Q: What is the target, and where does the binder sit on it?

A: The target is PulS, a pullulanase secretion protein from Enterobacterales. The site is mostly helical, with hydrophobic side chains lying among polar and charged ones, and a 74-residue minibinder meets it mainly through its own helices 2 and 3. The structures and the direction of every change in binding come from computation, with no measurement to confirm them.

Q: The target sequence is: MRGLMLLTAVVPLMLVGCQQATTPVTPLTQASQAHQIASLIAGTRYLKNQCAYPGLPADGQIELAAYKAADRRGWQLTSGVAERSEQLYQQLLHDATPQAIQCQEFRQLLQPFITTLPKA

The starting binder, our initial baseline, is: MSPFAGLRLTEEQIELFEEVAKELIKRGIPKEKAYLILRFFAHLFGKEDNHKEEHILIAQEFYEMAEEAEEGEQ

Co-folded model of the target and the binder:
């Protein structure tokens, strides 16, 4: 009686894919979303403070811009993103990679985000 | 020579990032961008072990976020 109930739900695996839009890329977990936003904040602060990148606004404006980027993607960030970004920023400060290399790479990578920031 | 050489990564972490980079390129991310994104995350994830799939998703979302910002500018 009970052993057959598991088998009946598998059969109707129809090929009606048109109605069910393409399977989206598996969405990030909220933890990964928070980490990415914290990474944006930390990397941009590094450019401002360590690379002397001109025209970057105060940290609060960087945070707001990062939160807006999350909102545009429909992300609901967990609490503690700002604290996480500070942890990541300290990690960057203690990274053994030469600062000039980090500044060069971060400048290239973060340019799209930087263009969304208000000018200081 | 690995694009992740010179970072403070273990051989296992380098292999992980090389596998992730191959998948990102397969998904259509330009090779240079995939390496740059992963090097950025190597600086930020060096103490945490994330699964391969998590690294792929994080890097892919980062790339898509950057693409949206560039389109909004033009």
């Amino acid at each position: 009686m009970r052993g057959l109930m598991l088998l009946t739900a598998v059969v109707p695996l129809m090929l009606v894919g048109c109605q069910q839009a393409t399977t989206p890329v598996t969405p990030l977990t909220q933890a990964s979303q928070a980490h990415q936003i914290a990474s944006l904040i930390a990397g941009t602060r590094y450019l401002k403070n360590q690379c002397a990148y001109p025209g970057l606004p105060a940290d609060g404006q960087i945070e707001l811009a990062a939160y807006k980027a999350a909102d545009r993607r429909g992300w609901q960030l967990t609490s503690g993103v700002a604290e996480r970004s500070e942890q990541l920023y300290q990690q960057l400060l203690h990274d053994a990679t030469p600062q000039a290399i980090q500044c060069q790479e971060f400048r290239q990578l973060l340019q799209p985000f930087i263009t969304t920031l208000p000018k200081a | 020579m690995s694009p992740f050489a010179g970072l403070r990564l273990t051989e296992e972490q380098i292999e992980l990032f090389e596998e992730v980079a191959k998948e990102l390129i397969k998904r259509g991310i330009p090779k240079e961008k995939a390496y740059l994104i992963l090097r950025f995350f190597a600086h930020l994830f060096g103490k945490e072990d994330n699964h391969k799939e998590e690294h792929i998703l994080i890097a892919q979302e980062f790339y898509e976020m950057a693409e949206e910002a560039e389109e909004g500018e033009q």

What happens with the binder mutations p.Ile37Met/p.Glu48Gly?

A: This variant is predicted to bind more weakly, so the baseline stays. Ile37 in helix 2 only grazes target Leu109, and loop residue Glu48 has no lasting partner. The variant cannot be placed reliably on PulS, so contacts do not explain the loss.

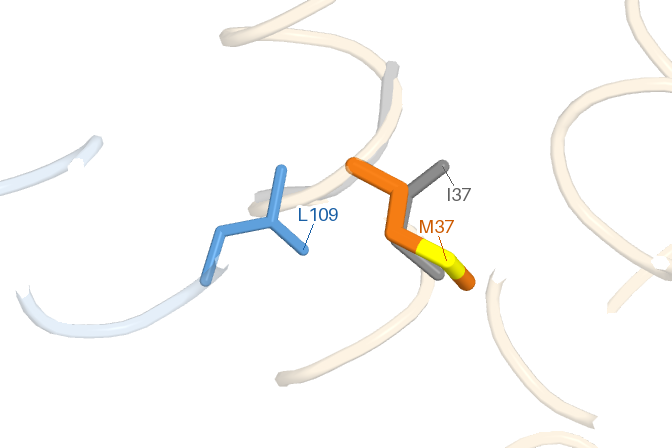
The p.Ile37Met mutation beside target Leu109, with the old side chain gray, the new one orange and the target blue. Each close-up shows one of several predicted models, with close polar atoms joined by dashes; the discussion ignores those that don't recur across predictions.

Q: What about p.Phe41Tyr?

A: Predicted binding is about the same, and the mutation is not kept. Phe41 in helix 2 brushes target Ser39, and tyrosine adds only a faint touch on target Gln36. Binder Phe62 picks up target Leu110, without evident benefit.

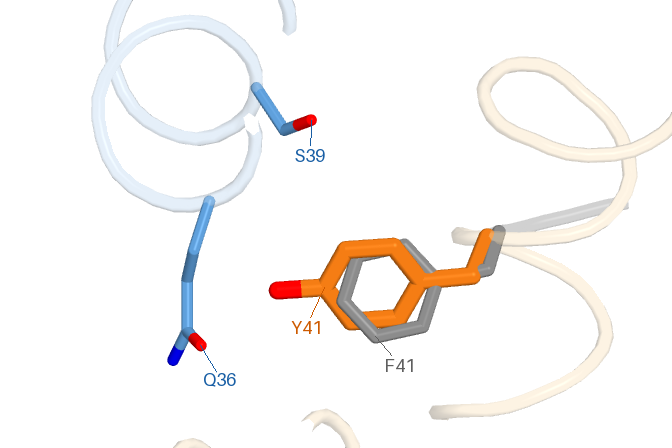
The p.Phe41Tyr mutation with target Gln36 and Ser39.

Q: How does p.Phe45Tyr/p.Glu68Gln fare?

A: The calculation has no real preference, so the baseline stands. Either ring at position 45 in helix 2 rests against target His35. In helix 3, Gln68 replaces a salt bridge to target Arg73 with a hydrogen bond. Both positions keep their partners, which may be why little changes.

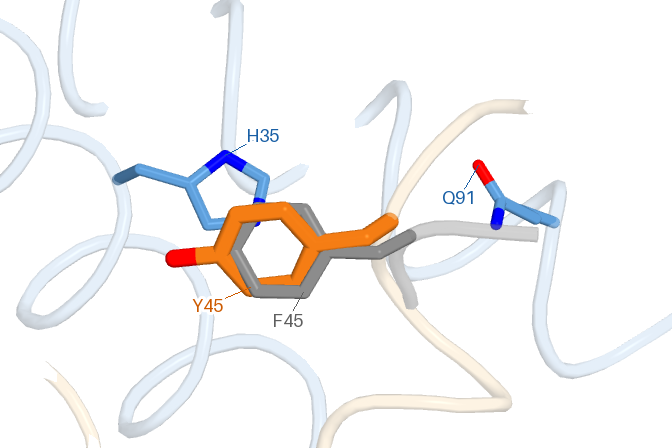
The p.Phe45Tyr mutation with target His35 and Gln91.

Q: And p.Arg8Gln/p.Leu57Ile?

A: Expected affinity hardly moves, and neither is retained. Loop residue Arg8 lies against target Ala96, which glutamine scarcely reaches, while isoleucine at 57 in helix 3 preserves the nonpolar contact with target Leu28. Binder Met65 loses target Arg73, apparently at little cost.

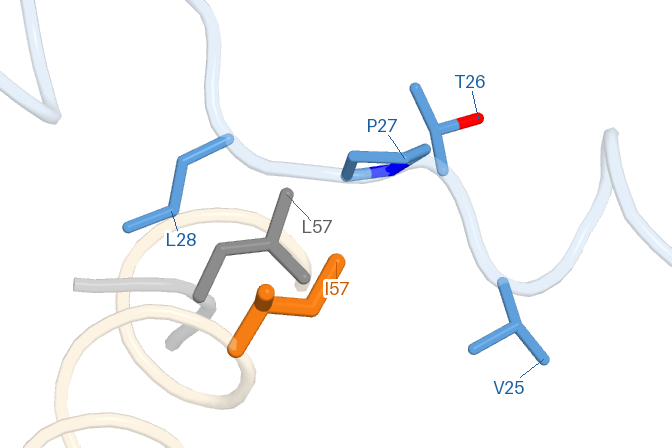
The p.Leu57Ile mutation with target Val25, Thr26, Pro27 and Leu28.

Q: What does p.Asp49Ile do?

A: It leaves predicted binding essentially unchanged and is not adopted. Neither the acid nor the hydrophobic side chain at this loop position makes a persistent contact with PulS.

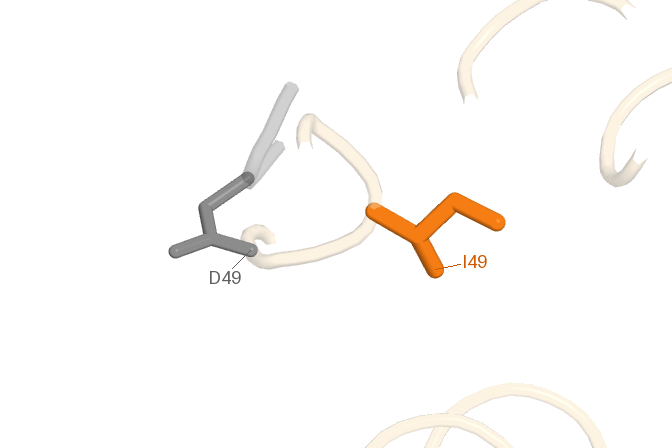
The p.Asp49Ile mutation, with the old binder overlaid on the new pose and no target residue near enough to draw.

Q: How about p.His43Asn/p.Phe62Val?

A: It is a far poorer predicted binder, and the baseline holds. His43 in helix 2 hydrogen bonds to target Asp95, has a backbone hydrogen bond with Gln91, and lies against the target's Thr97, Gln102 and Phe106. Phe62 in helix 3 covers target Gln36, Leu40 and Leu109. Shrinking both plausibly removes much of this, but the variant's pose is too uncertain to show it.

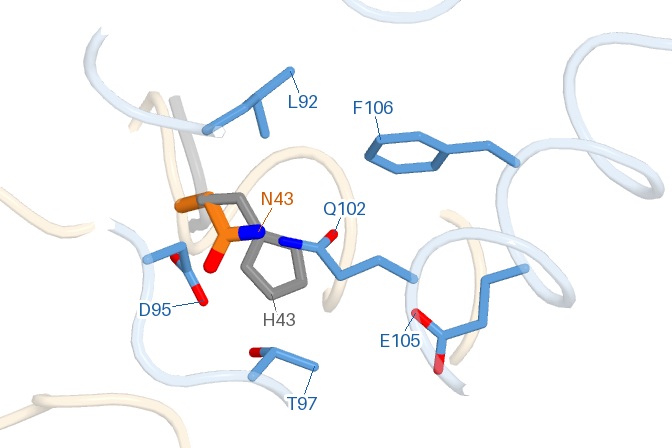
The p.His43Asn mutation with target Asp95, Thr97, Gln102 and Phe106.

Q: What comes of p.His43Arg/p.Glu73Asn?

A: The pair is predicted to bind much more tightly and becomes the baseline. Arg43 gives up histidine's packing against target Thr97 and Phe106, but keeps the backbone bond to Gln91 and still touches Asp95. It adds a hydrogen bond to target Gln102 and a salt bridge to Glu105, so a long, positive side chain seems to suit this acidic patch. Near the end of helix 3, Asn73 turns simple contact with target Thr115 into a hydrogen bond, and binder Phe41 gains target Gln36. The two mutations' shares cannot be separated.

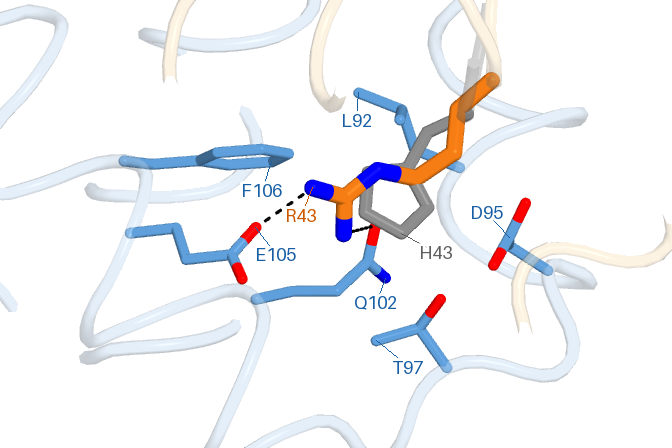
The p.His43Arg mutation with target Asp95, Gln102, Glu105 and Phe106.

Q: How does p.Phe40Trp/p.Ile58Glu compare with that?

A: It is expected to reduce affinity and is dropped. Phe40 in helix 2 nestles among target Ser39, Gly43, Phe106 and Leu109; tryptophan reaches the target's Leu40 and Leu110 but leaves Gly43. Glu58 in helix 3 keeps a backbone bond to target Gln36, and adds contact with Leu28 and a hydrogen bond to Ser32. However, binder Phe41 and Phe62 both stop packing against target Gln36, suggesting that the new side chains disturb their neighbors' fit.

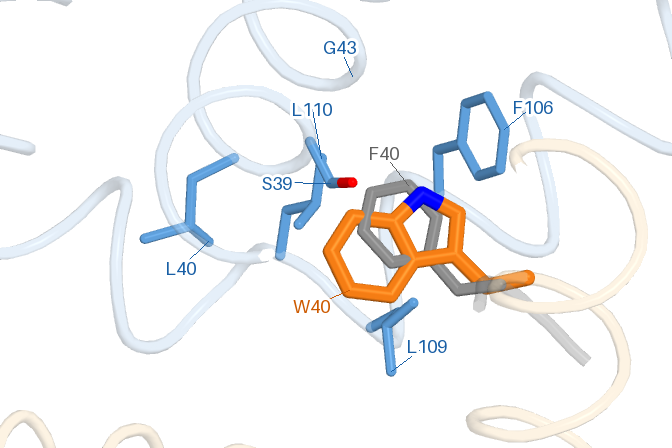
The p.Phe40Trp mutation with target Ser39, Leu40, Gly43, Phe106, Leu109 and Leu110.

Q: And p.Leu44Met/p.Glu54Arg?

A: Predicted affinity is about level, so neither is carried forward. In helix 2, methionine reproduces leucine's packing against target Ser39, Leu88 and Leu92 and its backbone bond to His35. In helix 3, Arg54 loses glutamate's hydrogen bond to target Ser32, which hints that this bond matters little. Binder Ile37 also slips off target Leu109.

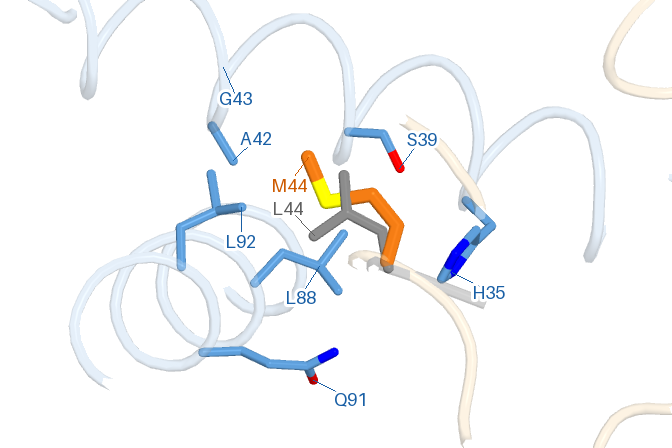
The p.Leu44Met mutation with target His35, Ser39, Leu88 and Leu92.

Q: What is the effect of p.Glu61Trp?

A: The calculation disfavors it, and glutamate stays. Glu61 in helix 3 touches target Leu28 and Trp75 and forms a salt bridge with Arg73. Tryptophan spreads over target Gln36, Ile37, Arg73 and Trp75 but cannot pair charges. Some packing is gained elsewhere, yet binder Phe41, Leu44 and Met65 lose interactions with target Gln36, His35 and Arg73, respectively. Lost charge, added bulk or both may be responsible.

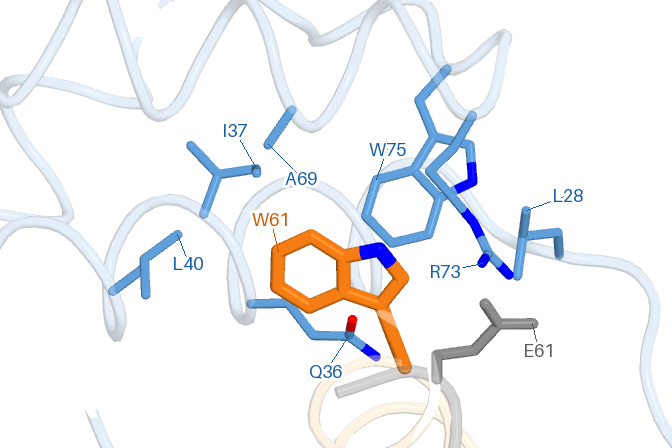
The p.Glu61Trp mutation with target Gln36, Ile37, Arg73 and Trp75.

Q: What about p.Lys47Thr/p.Asn73Tyr?

A: This is a poorer predicted binder and is set aside. Loop position 47 has no stable contact either way. Tyr73 trades the hydrogen bond to target Thr115 for packing against Thr116. That exchange is a plausible cause, although an indirect effect of the loop mutation remains possible.

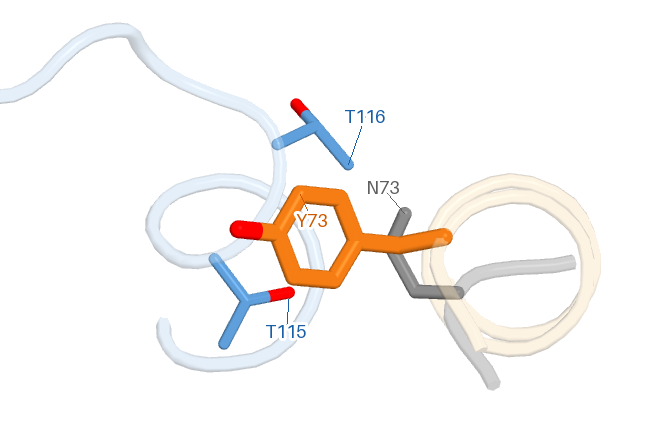
The p.Asn73Tyr mutation with target Thr115 and Thr116.

Q: How does p.Arg27Glu/p.Leu36Asp do?

A: It is predicted to weaken binding greatly, leaving the baseline in place. Position 27 in helix 1 has no regular partner before or after. Leu36 in helix 2 lies against target Glu105 and Gln108, whereas aspartate only skims Gln108 and Leu109. It probably both removes packing and repels target Glu105. Binder Ile37, Arg39 and Phe62 lose packing too.

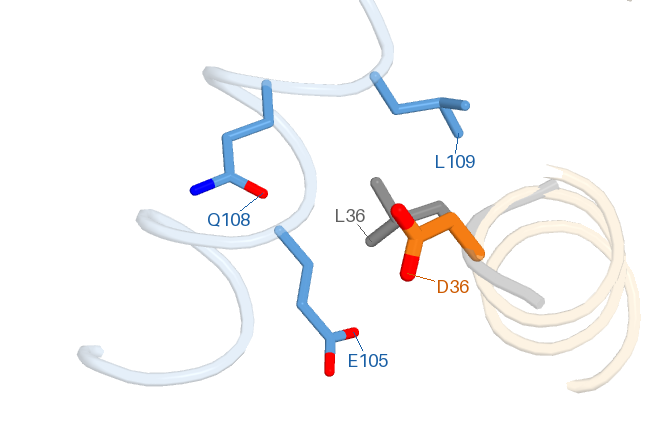
The p.Leu36Asp mutation with target Glu105, Gln108 and Leu109.

Q: And p.Phe40Gly/p.Phe45Asp?

A: Binding is predicted to be far weaker, so both are discarded. Without a side chain, Gly40 retains only faint contact with target Phe106 and Leu109. Asp45 still touches target His35 and adds hydrogen bonds to it and Ser39, while contacts shift around the interface. Those bonds seem unable to replace two aromatic rings, and glycine may also loosen the helix.

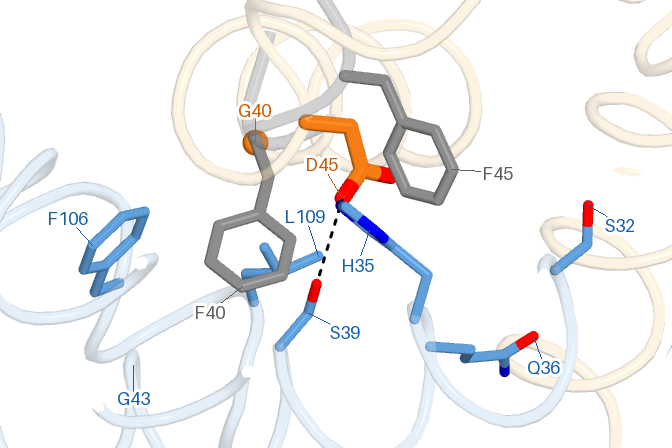
The p.Phe40Gly/p.Phe45Asp mutations with target His35, Ser39, Gly43, Phe106 and Leu109.

Q: What happens with p.Arg8Tyr/p.Phe40Trp?

A: It is strongly disfavored by the calculation and is not kept. Tyr8 loses arginine's contact with target Ala96. Trp40 keeps target Ser39, Phe106 and Leu109 but again leaves Gly43, and binder Phe41 and Glu61 lose target Gln36 and Leu28, respectively. Both Trp40 variants fare worse, suggesting a space sized for phenylalanine, though each carries a second mutation.

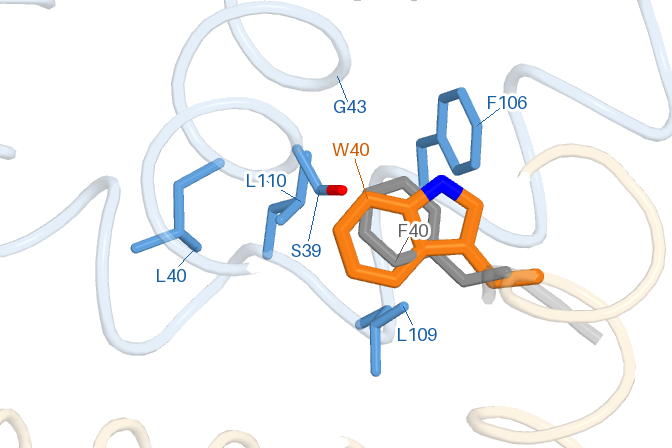
The p.Phe40Trp mutation with target Ser39, Gly43, Phe106 and Leu109.

Q: How about p.Phe41Trp/p.Arg43Ala?

A: These are expected to reduce affinity sharply, and the baseline is unchanged. Trp41 adds target His35 to the existing contact with Gln36. Ala43, however, only brushes target Leu92, Asp95 and Gln102, and arginine's salt bridge and hydrogen bonds disappear. Losing that network is the likelier cause.

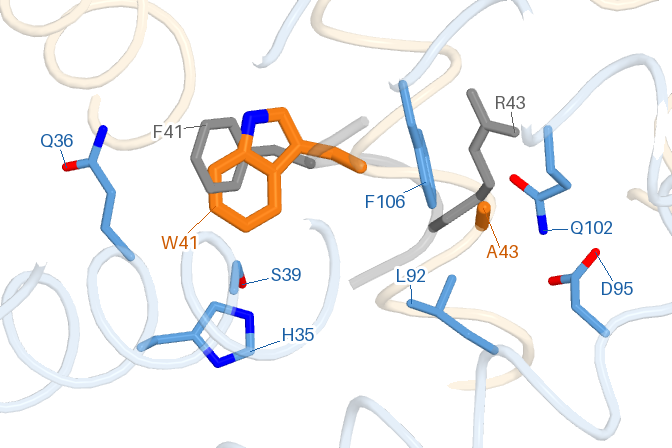
The p.Phe41Trp/p.Arg43Ala mutations with target His35, Gln36, Leu92, Asp95 and Gln102.

Q: What does p.Glu54Tyr do?

A: It is predicted to strengthen binding and joins the baseline. Glutamate offers just a hydrogen bond to target Ser32, while tyrosine lies against the target's Leu28, Ser32 and His35 and hydrogen bonds to His35. A ring with a polar tip appears to suit this mixed surface. Among other shifts, binder Leu36 gains target Leu109, binder Phe45 gains target Leu88, and the backbone bond of binder Leu44 moves from target His35 to Gln91.

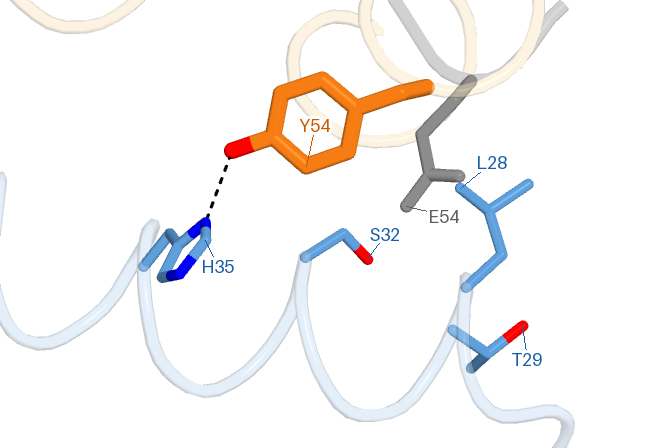
The p.Glu54Tyr mutation with target Leu28, Thr29, Ser32 and His35.

Q: And p.Leu7Tyr/p.Ile37Thr?

A: That gives a much poorer predicted binder, which is dropped. Loop residue Leu7 hardly reaches target Thr97; tyrosine settles against it and hydrogen bonds to target Glu105. But the smaller, more polar Thr37 largely loses isoleucine's packing against target Leu109. Binder Phe45 also loses target Leu88, and binder Tyr54 loses target His35. These losses presumably outweigh the gains.

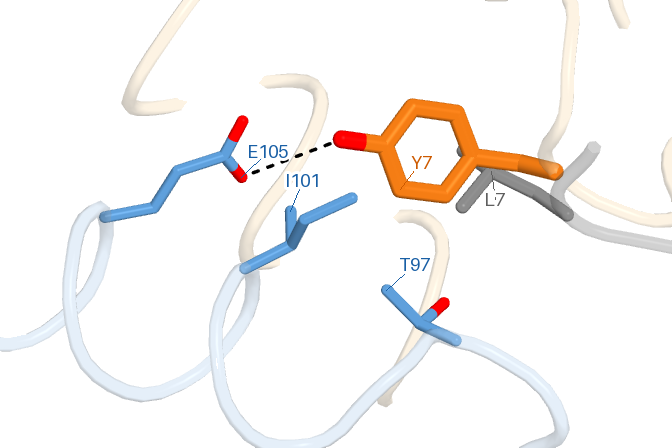
The p.Leu7Tyr mutation with target Thr97, Ile101 and Glu105.

Q: What comes of p.Leu36Met/p.Glu61Tyr?

A: It is predicted to bind far more weakly, so the baseline stays. There, Leu36 meets target Glu105, Gln108 and Leu109, while Glu61 hydrogen bonds to target Ser32 and touches Trp75. No dependable pose emerges for the variant, so its contacts are unknown. The result echoes tryptophan at 61, but Met36 could contribute.

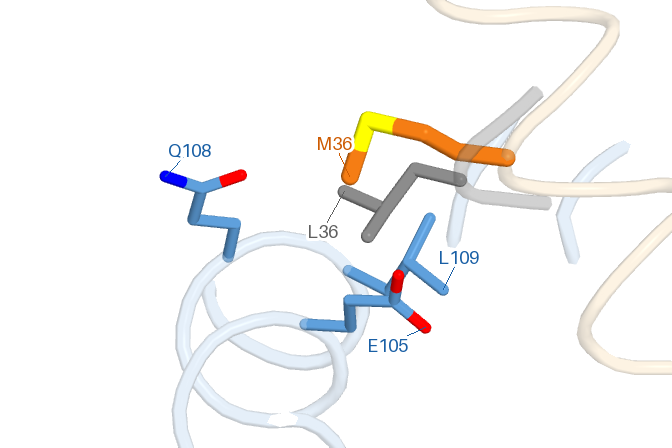
The p.Leu36Met mutation with target Glu105, Gln108 and Leu109.

Q: How does p.Ile58Met/p.Ala66Leu fare?

A: The pair is expected to enhance affinity and becomes the baseline. Both lie in helix 3. Ile58 touches target Ser32, His35 and Gln36, and methionine keeps only Gln36; Leu66, like alanine, rests on target Pro112. Binder Arg39 and Phe40 gain packing against target Glu105 and Leu92, respectively, and binder Glu61 gains a hydrogen bond to target Gln36, while binder Tyr54 and Leu57 lose some packing. Leucine may cover the proline better, but the contacts do not clearly explain the gain or assign it to either mutation.

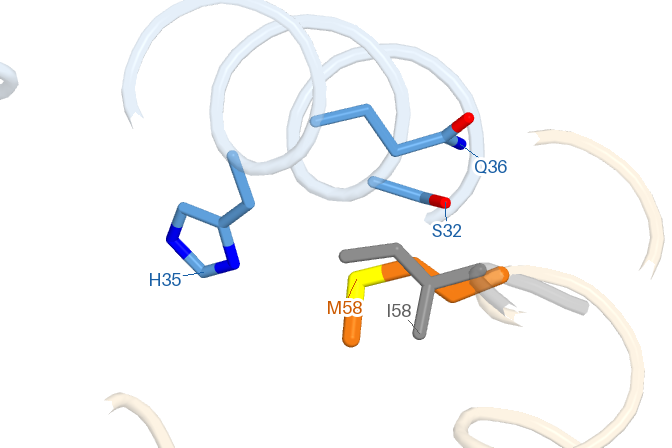
The p.Ile58Met mutation with target Ser32, His35 and Gln36.

Q: Which design is best overall?

A: The one carrying p.His43Arg/p.Glu54Tyr/p.Ile58Met/p.Ala66Leu/p.Glu73Asn. It is predicted to bind much more tightly than the start, and its interface is modelled with confidence. Its sequence is: MSPFAGLRLTEEQIELFEEVAKELIKRGIPKEKAYLILRFFARLFGKEDNHKEYHILMAQEFYEMLEEAEEGNQ

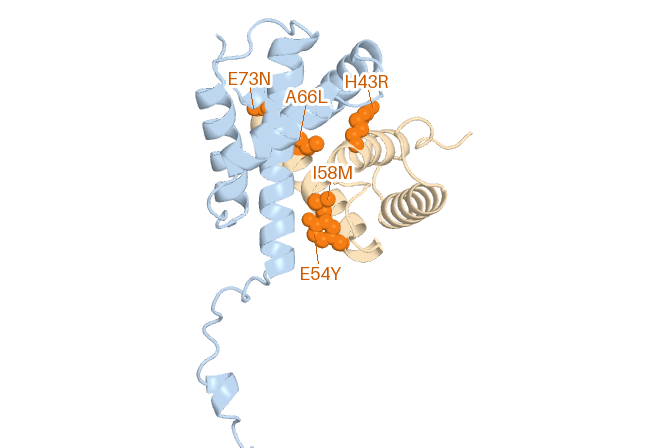
The whole final complex, with the target pale blue, the binder pale orange and side chains that differ from the start as orange spheres.

Q: So what does PulS want from a binder?

A: The predictions favor a hydrophobic center with well-matched polar groups around it. In helix 2, that means phenylalanine at 40 against target Phe106 and Leu109, leucine or methionine at 44 against target Leu88 and Leu92, an aromatic ring at 45 beside target His35, and nonpolar side chains at 36 and 37. Position 43 does best with arginine, which in the final model forms salt bridges with target Asp95 and Glu105.

In helix 3, they favor tyrosine at 54, the only gain traced to a single mutation, and the best design keeps Phe62 and Met65 over target Leu40. It also has glutamate at 61, acids at 64 and 68 facing target Arg73, Met58 together with Leu66, and asparagine at 73 bonding to target Thr115.

The calculation disfavors variants that shrink binder positions 40, 43 or 62, enlarge 40 to tryptophan, put an aromatic ring at 61, or place an acid at 36, although most of that evidence comes from paired mutations. Extra contacts seem to help only when they outweigh the packing and polar bonds they displace.